Sequence changes in a nanobody modelled against barstar

The target is barstar (barnase inhibitor) from Sharpea: MMNTYYLDLTSCKEKQDLYKLFEALPAEVHPDNLDALYDMLTSITQETKLIINNYEGYQACYPEYFNVFIELCKDAQNNNNLLDIHFLQ

The starting nanobody, numbered sequentially along its chain: QVQLVESGGGLVQAEGSLRLSCLVSGDVDGLHFMGWYRQAPGKQREFVARITSRGNTNYADSVRGRFTISKDNSKKTLYLQMGSLQPEDTAVYYCRLLSDAIYWGQGTQVTVSS

Predicted complex (target, then binder):
């Protein structure tokens, strides 16, 4: 059984608001930095699909940090085969 | 300006050892993820090893047990200790830093002769 979460970047106005996306997940700890986010993503034990949408505004404001976020998501998927992350406009 | 400069590459015989260094210079908002990647002629760049700011490490299956990644935060330097080197380890080795942006070094050549 795969759990699907839609993570909407529309409300993210500051660089650090990226981490608020993950409040929607049933996690014990909500990340506020790259290390914490990686730890949370690689600790997921149920098949999980994350759909990150409406990111155009955030990407325009923080293109370099958004690229870091994408790379982190790739790294996390490579270390957790239960995790599937998609970027959808 | 952030720069990553690799060093320590060279020619080594099979079963030999090398230690790569990656010096981070410039003004960065902390060191988050650092890692080593490599690219052999005619192949895609591939992951070798990764270390987090907390010191957690991850390795590609092909190097696990032979390579050790480490860093010295006071020297702003990432290391890769490579042991039991084989000809298939021949590649250009790149350092990567994830921080406020993605930073890459220019690479250092490692050549393992049979």
């Amino acid at each position: 059984m795969m759990n699907t979460y839609y993570l909407d970047l529309t409300s993210c106005k500051e660089k650090q608001d990226l981490y608020k996306l993950f409040e929607a997940l049933p996690a014990e700890v909500h990340p506020d930095n790259l290390d914490a986010l990686y730890d949370m993503l690689t600790s997921i034990t149920q098949e999980t699909k994350l759909i990150i949408n409406n990111y155009e505004g955030y990407q325009a404001c923080y293109p370099e940090y958004f690229n870091v976020f994408i790379e982190l998501c790739k790294d996390a998927q490579n270390n957790n085969n239960l995790l599937d992350i998609h970027f959808l406009q | 300006q952030v720069q990553l400069v690799e060093s320590g590459g060279g020619l080594v015989q099979a079963e030999g050892s090398l230690r790569l260094s990656c010096l981070v210079s410039g003004d960065v908002d902390g060191l988050h993820f650092m890692g080593w990647y490599r690219q052999a002629p005619g192949k895609q760049r591939e992951f070798v090893a990764r270390i987090t700011s907390r010191g957690n490490t991850n390795y590609a299956d092909s190097v696990r047990g032979r390579f050790t990644i480490s860093k010295d935060n006071s020297k702003k330097t990432l290391y890769l200790q490579m042991g039991s080197l084989q000809p298939e380890d021949t590649a250009v080795y790149y350092c990567r830093l994830l921080s406020d942006a993605i930073y890459w070094g220019q690479g250092t050549q490692v050549t393992v002769s049979s």

Nothing here comes from a binding experiment; every structure and outcome is a prediction.

The first round puts lysine in place of the binder's His32, in CDR1, and the design ranks about the same. The histidine only grazes the target's Asp35, and the lysine finds no lasting partner, so its positive charge seems to go unused. The starting sequence remains the working design.

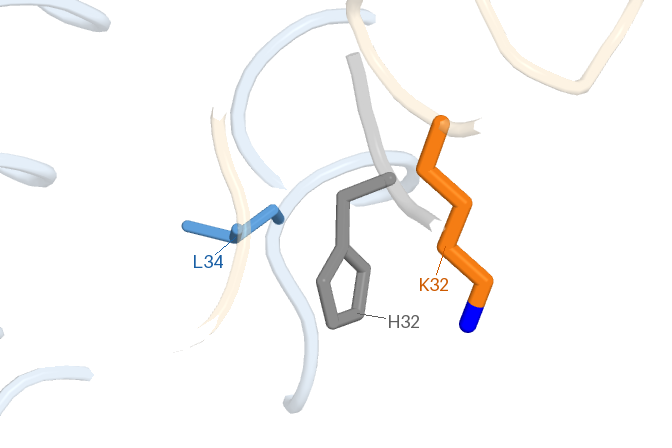
Lysine in place of His32 near the target's Leu34, with the old side chain gray, the new one orange and target residues blue. Dashes in these pictures mark polar contacts in a single prediction; the text counts only contacts that most of the models share.

Round 2 combines asparagine in place of Ser53, in CDR2, with glycine in place of Asp100, in CDR3. The pair ranks far worse and is dropped. Ser53 had been hydrogen-bonded to the target's Asp35, while Asp100 lay at the fringe of the target's Glu64, Tyr65 and Val68. The variant has no reliably predicted pose, and neither change can be blamed alone.

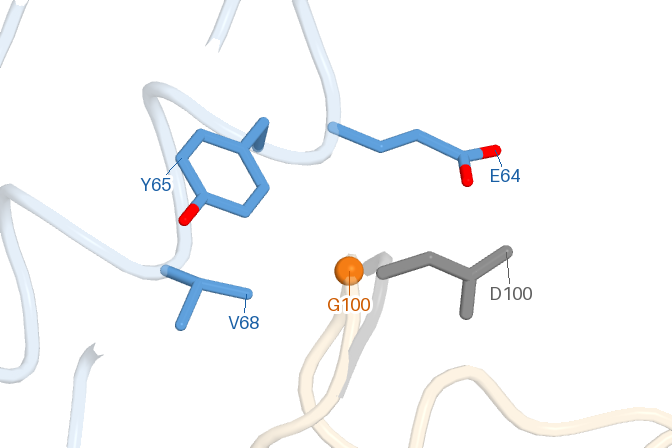
Glycine in place of Asp100, with the target's Glu64, Tyr65 and Val68.

With phenylalanine in place of Ile102, in CDR3, round 3 ranks far worse. The isoleucine rests against Asn67, Val68 and Glu71 on a target helix, whereas the variant cannot be placed on the target with confidence. A rigid aromatic ring may fit poorly where a compact, branched side chain sits well. Ile102 stays.

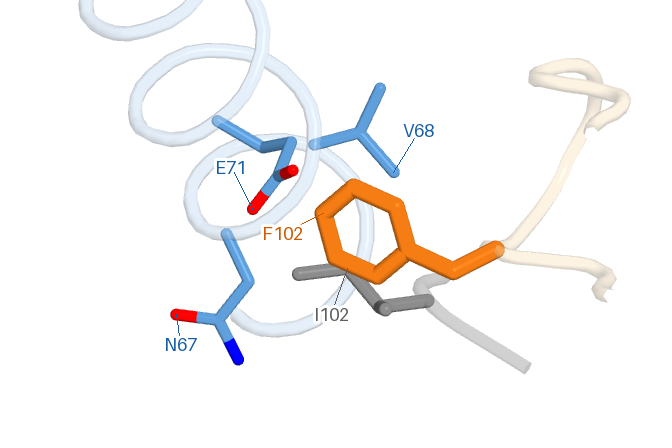
Phenylalanine in place of Ile102, with the target's Asn67, Val68 and Glu71.

Round 4 tries glutamine in place of Ser53, which leaves the ranking essentially unchanged. The serine's hydrogen bond to the target's Asp35 gives way to a faint contact, suggesting that this bond is dispensable. The working design keeps serine.

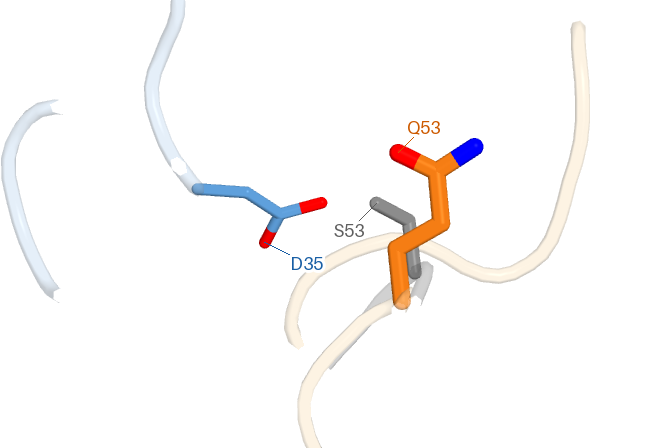
Glutamine in place of Ser53, with the target's Asp35.

Glutamine in place of Ile102, in round 5, ranks far worse and is discarded. The polar side chain only skims the target's Val68 and Glu71. Elsewhere, the binder's Phe33 loses the target's Leu72, and its Arg96 loses the salt bridge to Glu71. New hydrogen bonds from the binder's His32 and Ser53 backbone to Asp35, and from its Arg50 to Tyr38, do not compensate. Taken with round 3, this suggests that position 102 needs both nonpolar character and a suitable shape.

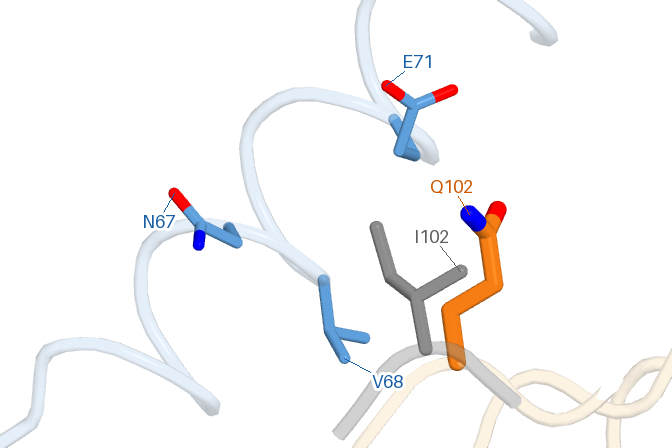
Glutamine in place of Ile102, with the target's Asn67, Val68 and Glu71.

In round 6, tryptophan in place of Ser99, in CDR3, makes no real difference to the ranking. Despite its bulk, the tryptophan meets the target's Leu34, Tyr65 and Val68 as lightly as the serine does. The binder's Arg50 gains packing and a hydrogen bond with the target's Tyr38, and its Ser53 backbone bonds to Asp35, without evident benefit. The change is not kept.

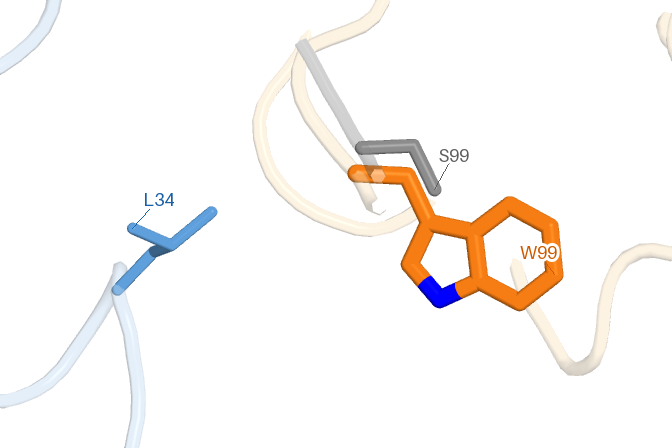
Tryptophan in place of Ser99, with the target's Leu34.

Round 7 brings leucine in place of Phe33, in CDR1, and proline in place of Ser53, and the result ranks worse. The phenylalanine lies against the target's Leu34, Tyr38 and Leu72; the leucine here meets Tyr38 and Asp75. Proline, which has neither a hydroxyl nor a backbone NH to donate, merely leans on the target's Asp35. The binder's Arg54 gains contact with Asp39, but its Asn58 loses a hydrogen bond to Asn79. The cost cannot be divided between the changes, and both are set aside.

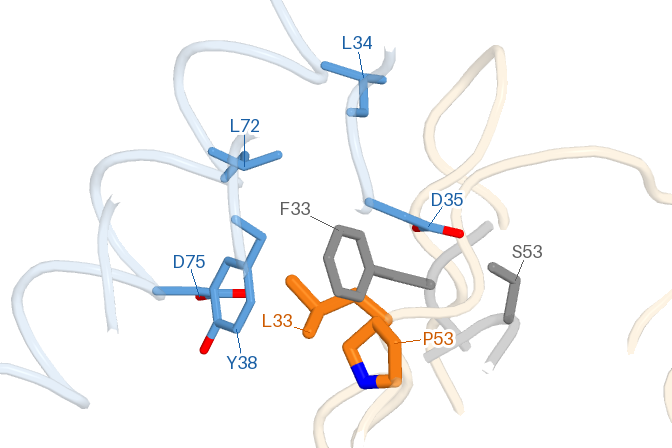
Leucine in place of Phe33 and proline in place of Ser53, with the target's Leu34, Asp35, Tyr38, Leu72 and Asp75.

Serine in place of Leu31, in CDR1, is the change in round 8, and it ranks better. The leucine has no persistent contact with the target, while the serine nestles against the target's loop residue Asn33 and hydrogen-bonds to the backbone of Leu34. A small hydroxyl side chain plausibly suits the exposed backbone where this loop enters a helix. The binder's Phe33 also gains contact with Asp75, its Arg50 with Tyr38, and its Ser53 backbone bonds to Asp35. This variant becomes the working design.

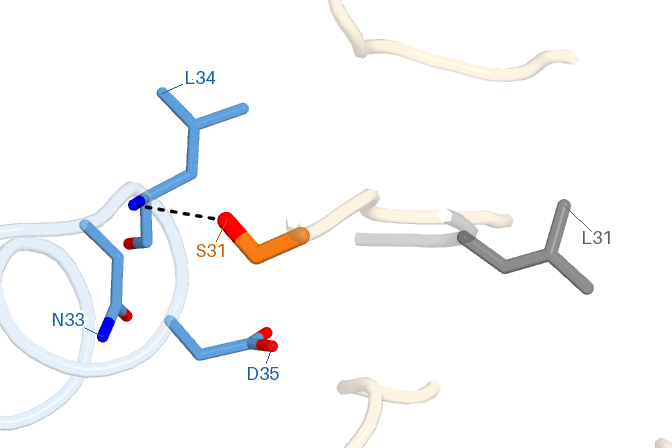
Serine in place of Leu31, with the old binder laid onto the new pose beside the target's Asn33, Leu34 and Asp35.

Round 9, with alanine in place of Ser53, ranks level with the working design. The side-chain hydrogen bond to the target's Asp35 disappears, but the backbone one survives. As in round 4, the hydroxyl appears to matter little. Serine is retained.

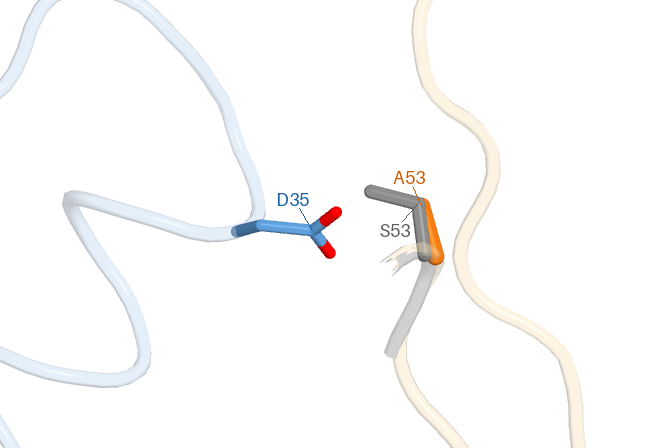
Alanine in place of Ser53, with the target's Asp35.

Round 10 makes two changes in CDR2, arginine in place of Asn56 and aspartate in place of Asn58, and together they rank better. Asn56 scarcely reaches the target's Asp39, whereas the longer, positive arginine forms a salt bridge with it, hydrogen-bonds to Thr42 and lies along Tyr38. Asp58 keeps the asparagine's hydrogen bond to the target's Tyr38 and its contact with Asn79, to which it now also hydrogen-bonds. The binder's Ser31 gains bonds to the backbone and side chain of Asp35. Charge pairing is an attractive explanation, but neither change is tested alone. Both enter the working design.

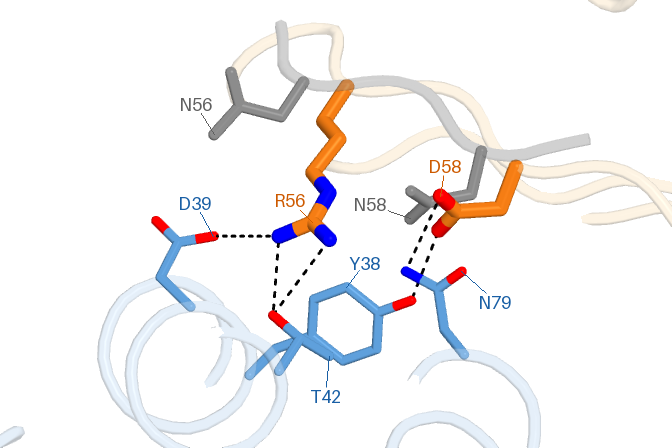
Arginine in place of Asn56 and aspartate in place of Asn58, with the target's Tyr38, Asp39, Thr42 and Asn79.

When round 11 puts glycine in place of Phe33, the design ranks worse. The ring's packing against the target's Leu34, Asp35 and Tyr38 shrinks to a slight touch on Asp35, and the pose shifts. The binder's Tyr37 and Arg50 pick up the target's Glu71, while its Ser31 loses hold of Asn33 and Asp35. A nonpolar side chain at position 33 probably helps seat CDR1, and the glycine is not adopted.

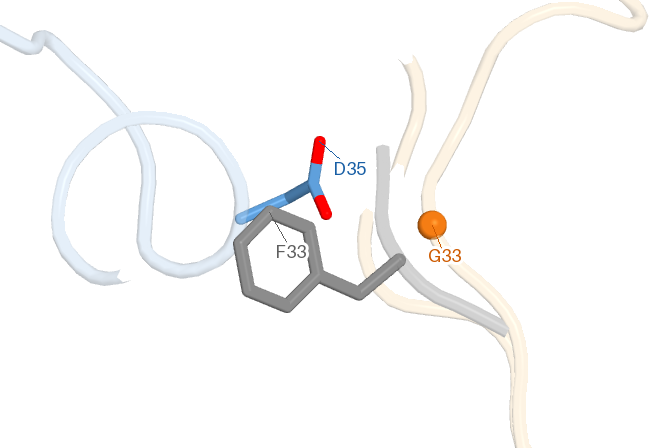
Glycine in place of Phe33, with the old binder laid onto the new pose beside the target's Asp35.

Round 12 pairs asparagine in place of Ser53 with proline in place of Ala101, in CDR3, and ranks far worse. Previously Ser53 bonded to the target's Asp35 through backbone and side chain, and Ala101 rested on Glu64; now no dependable pose emerges. Proline may distort CDR3, but asparagine at position 53 is also present in round 2, so the cause is unresolved. Neither change goes forward.

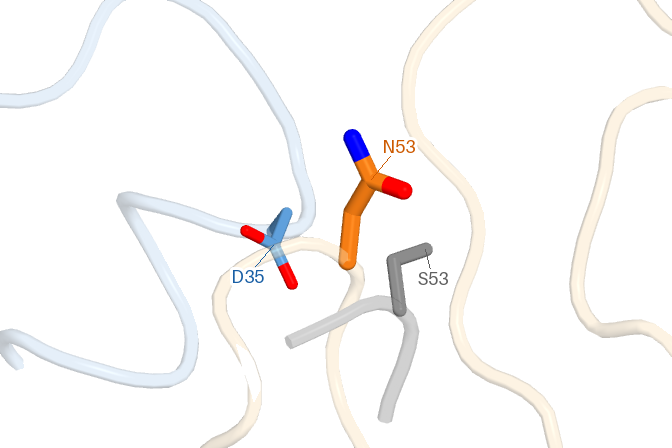
Asparagine in place of Ser53, with the target's Asp35.

Arginine in place of Ser31 and tyrosine in place of Arg96, in CDR3, make up round 13, which ranks far worse and is not kept. Ser31 had fitted against the target's Asn33, Leu34 and Asp35, and Arg96 had formed salt bridges with Glu71 and Asp75. The variant's placement is too uncertain to read contacts from. Crowding at position 31, the missing charge at position 96, or both could be responsible.

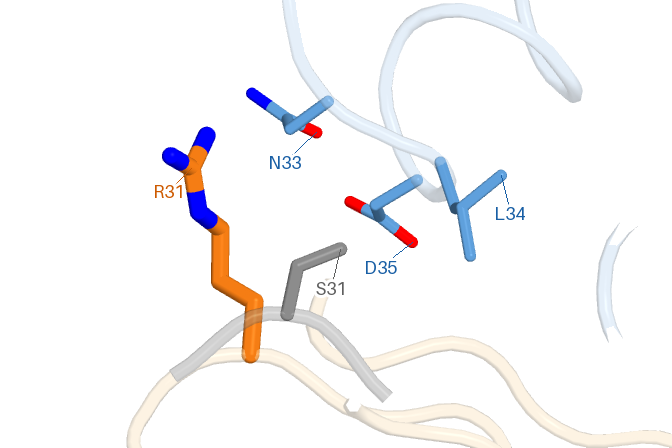
Arginine in place of Ser31, with the target's Asn33, Leu34 and Asp35.

In round 14, threonine in place of Ser53 and glutamine in place of Arg96 rank worse. Threonine keeps the side-chain bond to the target's Asp35 but not the backbone bond. Neutral glutamine hydrogen-bonds to Glu71, as the binder's Tyr37 now does, but the salt bridges to Glu71 and Asp75 are gone. The binder's Ser31 also slips from Asn33, and its Asp58 loses the bond to Asn79. Since position 53 tolerates alanine and glutamine, the lost charge is the likelier cause, though it is not isolated. The working design stands.

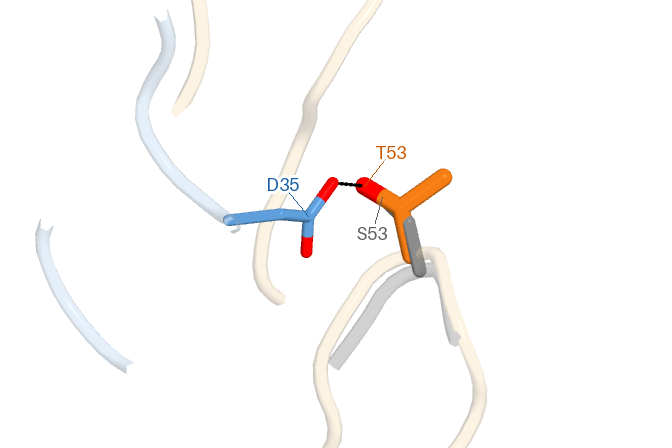
Threonine in place of Ser53, with the target's Asp35.

Round 15 tests arginine in place of Phe33, and the design ranks far worse. The arginine stays against the target's Tyr38 and forms a salt bridge with Asp75, but gives up the packing on Leu34 and Asp35. Hydrogen bonds from the binder's Ser31 to the Asp35 side chain and from its Arg50 to Tyr38 also vanish. Even on this acidic surface, a new salt bridge apparently cannot replace nonpolar contact at position 33. The change is dropped.

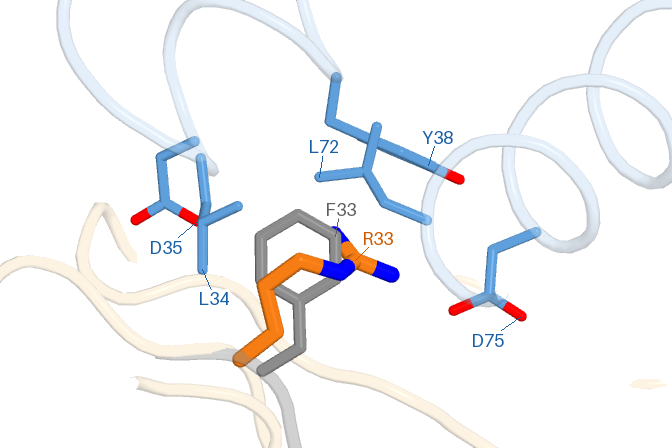
Arginine in place of Phe33, with the target's Leu34, Asp35, Tyr38, Leu72 and Asp75.

Round 16 introduces serine in place of Gly30, in CDR1, with leucine in place of Phe33, and the combination ranks better. Neither residue at position 30 makes lasting contact with the target. Leucine preserves the packing against the target's Leu34 and Tyr38 but not Asp35, and the binder's Ser31 loses its bond to the Asp35 side chain. These contacts do not explain the gain. Serine may restrain the loop, or leucine may fit better here than it does alongside proline in round 7. Both changes join the working design.

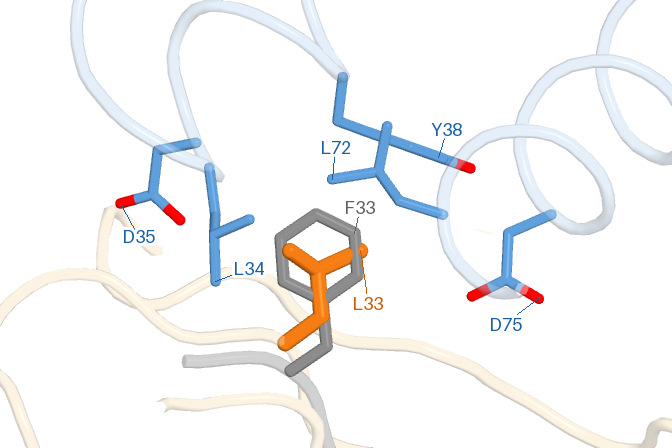
Leucine in place of Phe33, with the target's Leu34, Asp35, Tyr38, Leu72 and Asp75.

With phenylalanine in place of Leu33 and asparagine in place of Arg56, round 17 ranks worse. The ring meets the target's Tyr38 and Asp75 but not Leu34. Asparagine offers only a hydrogen bond to Asp39, where arginine had a salt bridge and also bonded to Thr42, and the binder's Asp58 loses its bond to Asn79. Either reversal could account for the decline, and neither is kept.

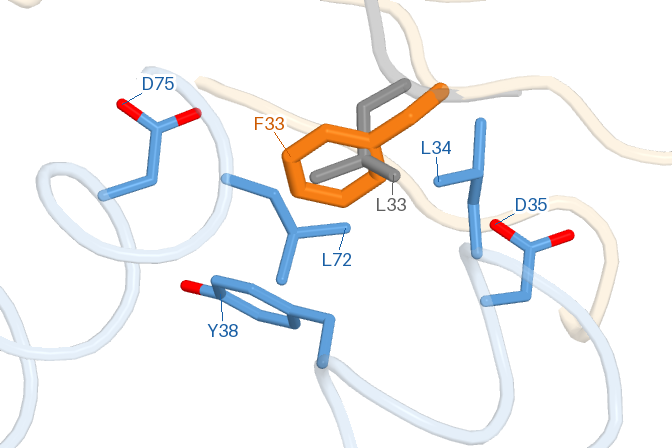
Phenylalanine in place of Leu33, with the target's Leu34, Asp35, Tyr38, Leu72 and Asp75.

The best design overall is that of round 16, which carries Ser30, Ser31, Leu33, Arg56 and Asp58. It ranks far better than the start, and its interface is predicted with confidence.

Its sequence is: QVQLVESGGGLVQAEGSLRLSCLVSGDVDSSHLMGWYRQAPGKQREFVARITSRGRTDYADSVRGRFTISKDNSKKTLYLQMGSLQPEDTAVYYCRLLSDAIYWGQGTQVTVSS

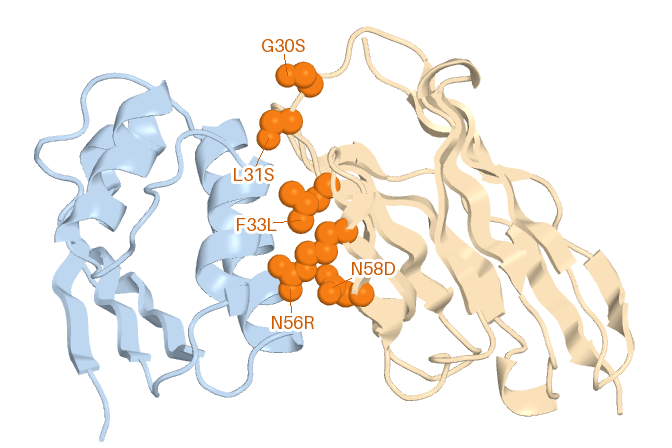
The whole final complex, with the target pale blue, the binder pale orange and the side chains that differ from the start as orange spheres.

Against this largely helical, acidic face of barstar, the predictions favor close nonpolar contacts accompanied by well-placed arginines. In CDR1, they favor a small hydrogen-bonding serine at position 31, against the target's Asn33 and the backbone of Leu34 and Asp35. Position 33 is best served by a nonpolar side chain on the target's Leu34 and Tyr38, with leucine in the best design. In CDR3, isoleucine at position 102 fits the target's Asn67, Val68 and Glu71, while the binder's Leu98 and Ala101 rest on Glu71 and Glu64.

The favored charges are the binder's Arg96 facing the target's Glu71 and Asp75, Arg50 facing Asp75 and Tyr38, and Arg56 facing Asp39 and Thr42, with Asp58 accepting hydrogen bonds from Tyr38 and Asn79. The support for these comes from modelled contacts and paired changes. The binder's backbone at positions 53 and 54 bonds to the target's Asp35, while the single substitutions tried at positions 32, 53 and 99 make little difference.

The predictions argue against glycine or arginine at position 33 and against phenylalanine or glutamine at position 102. Less directly, they discourage replacing Arg96, a large residue at position 31, and asparagine or proline at position 53. Extra hydrogen bonds or salt bridges are not expected to strengthen binding when they come at the expense of the nonpolar fit.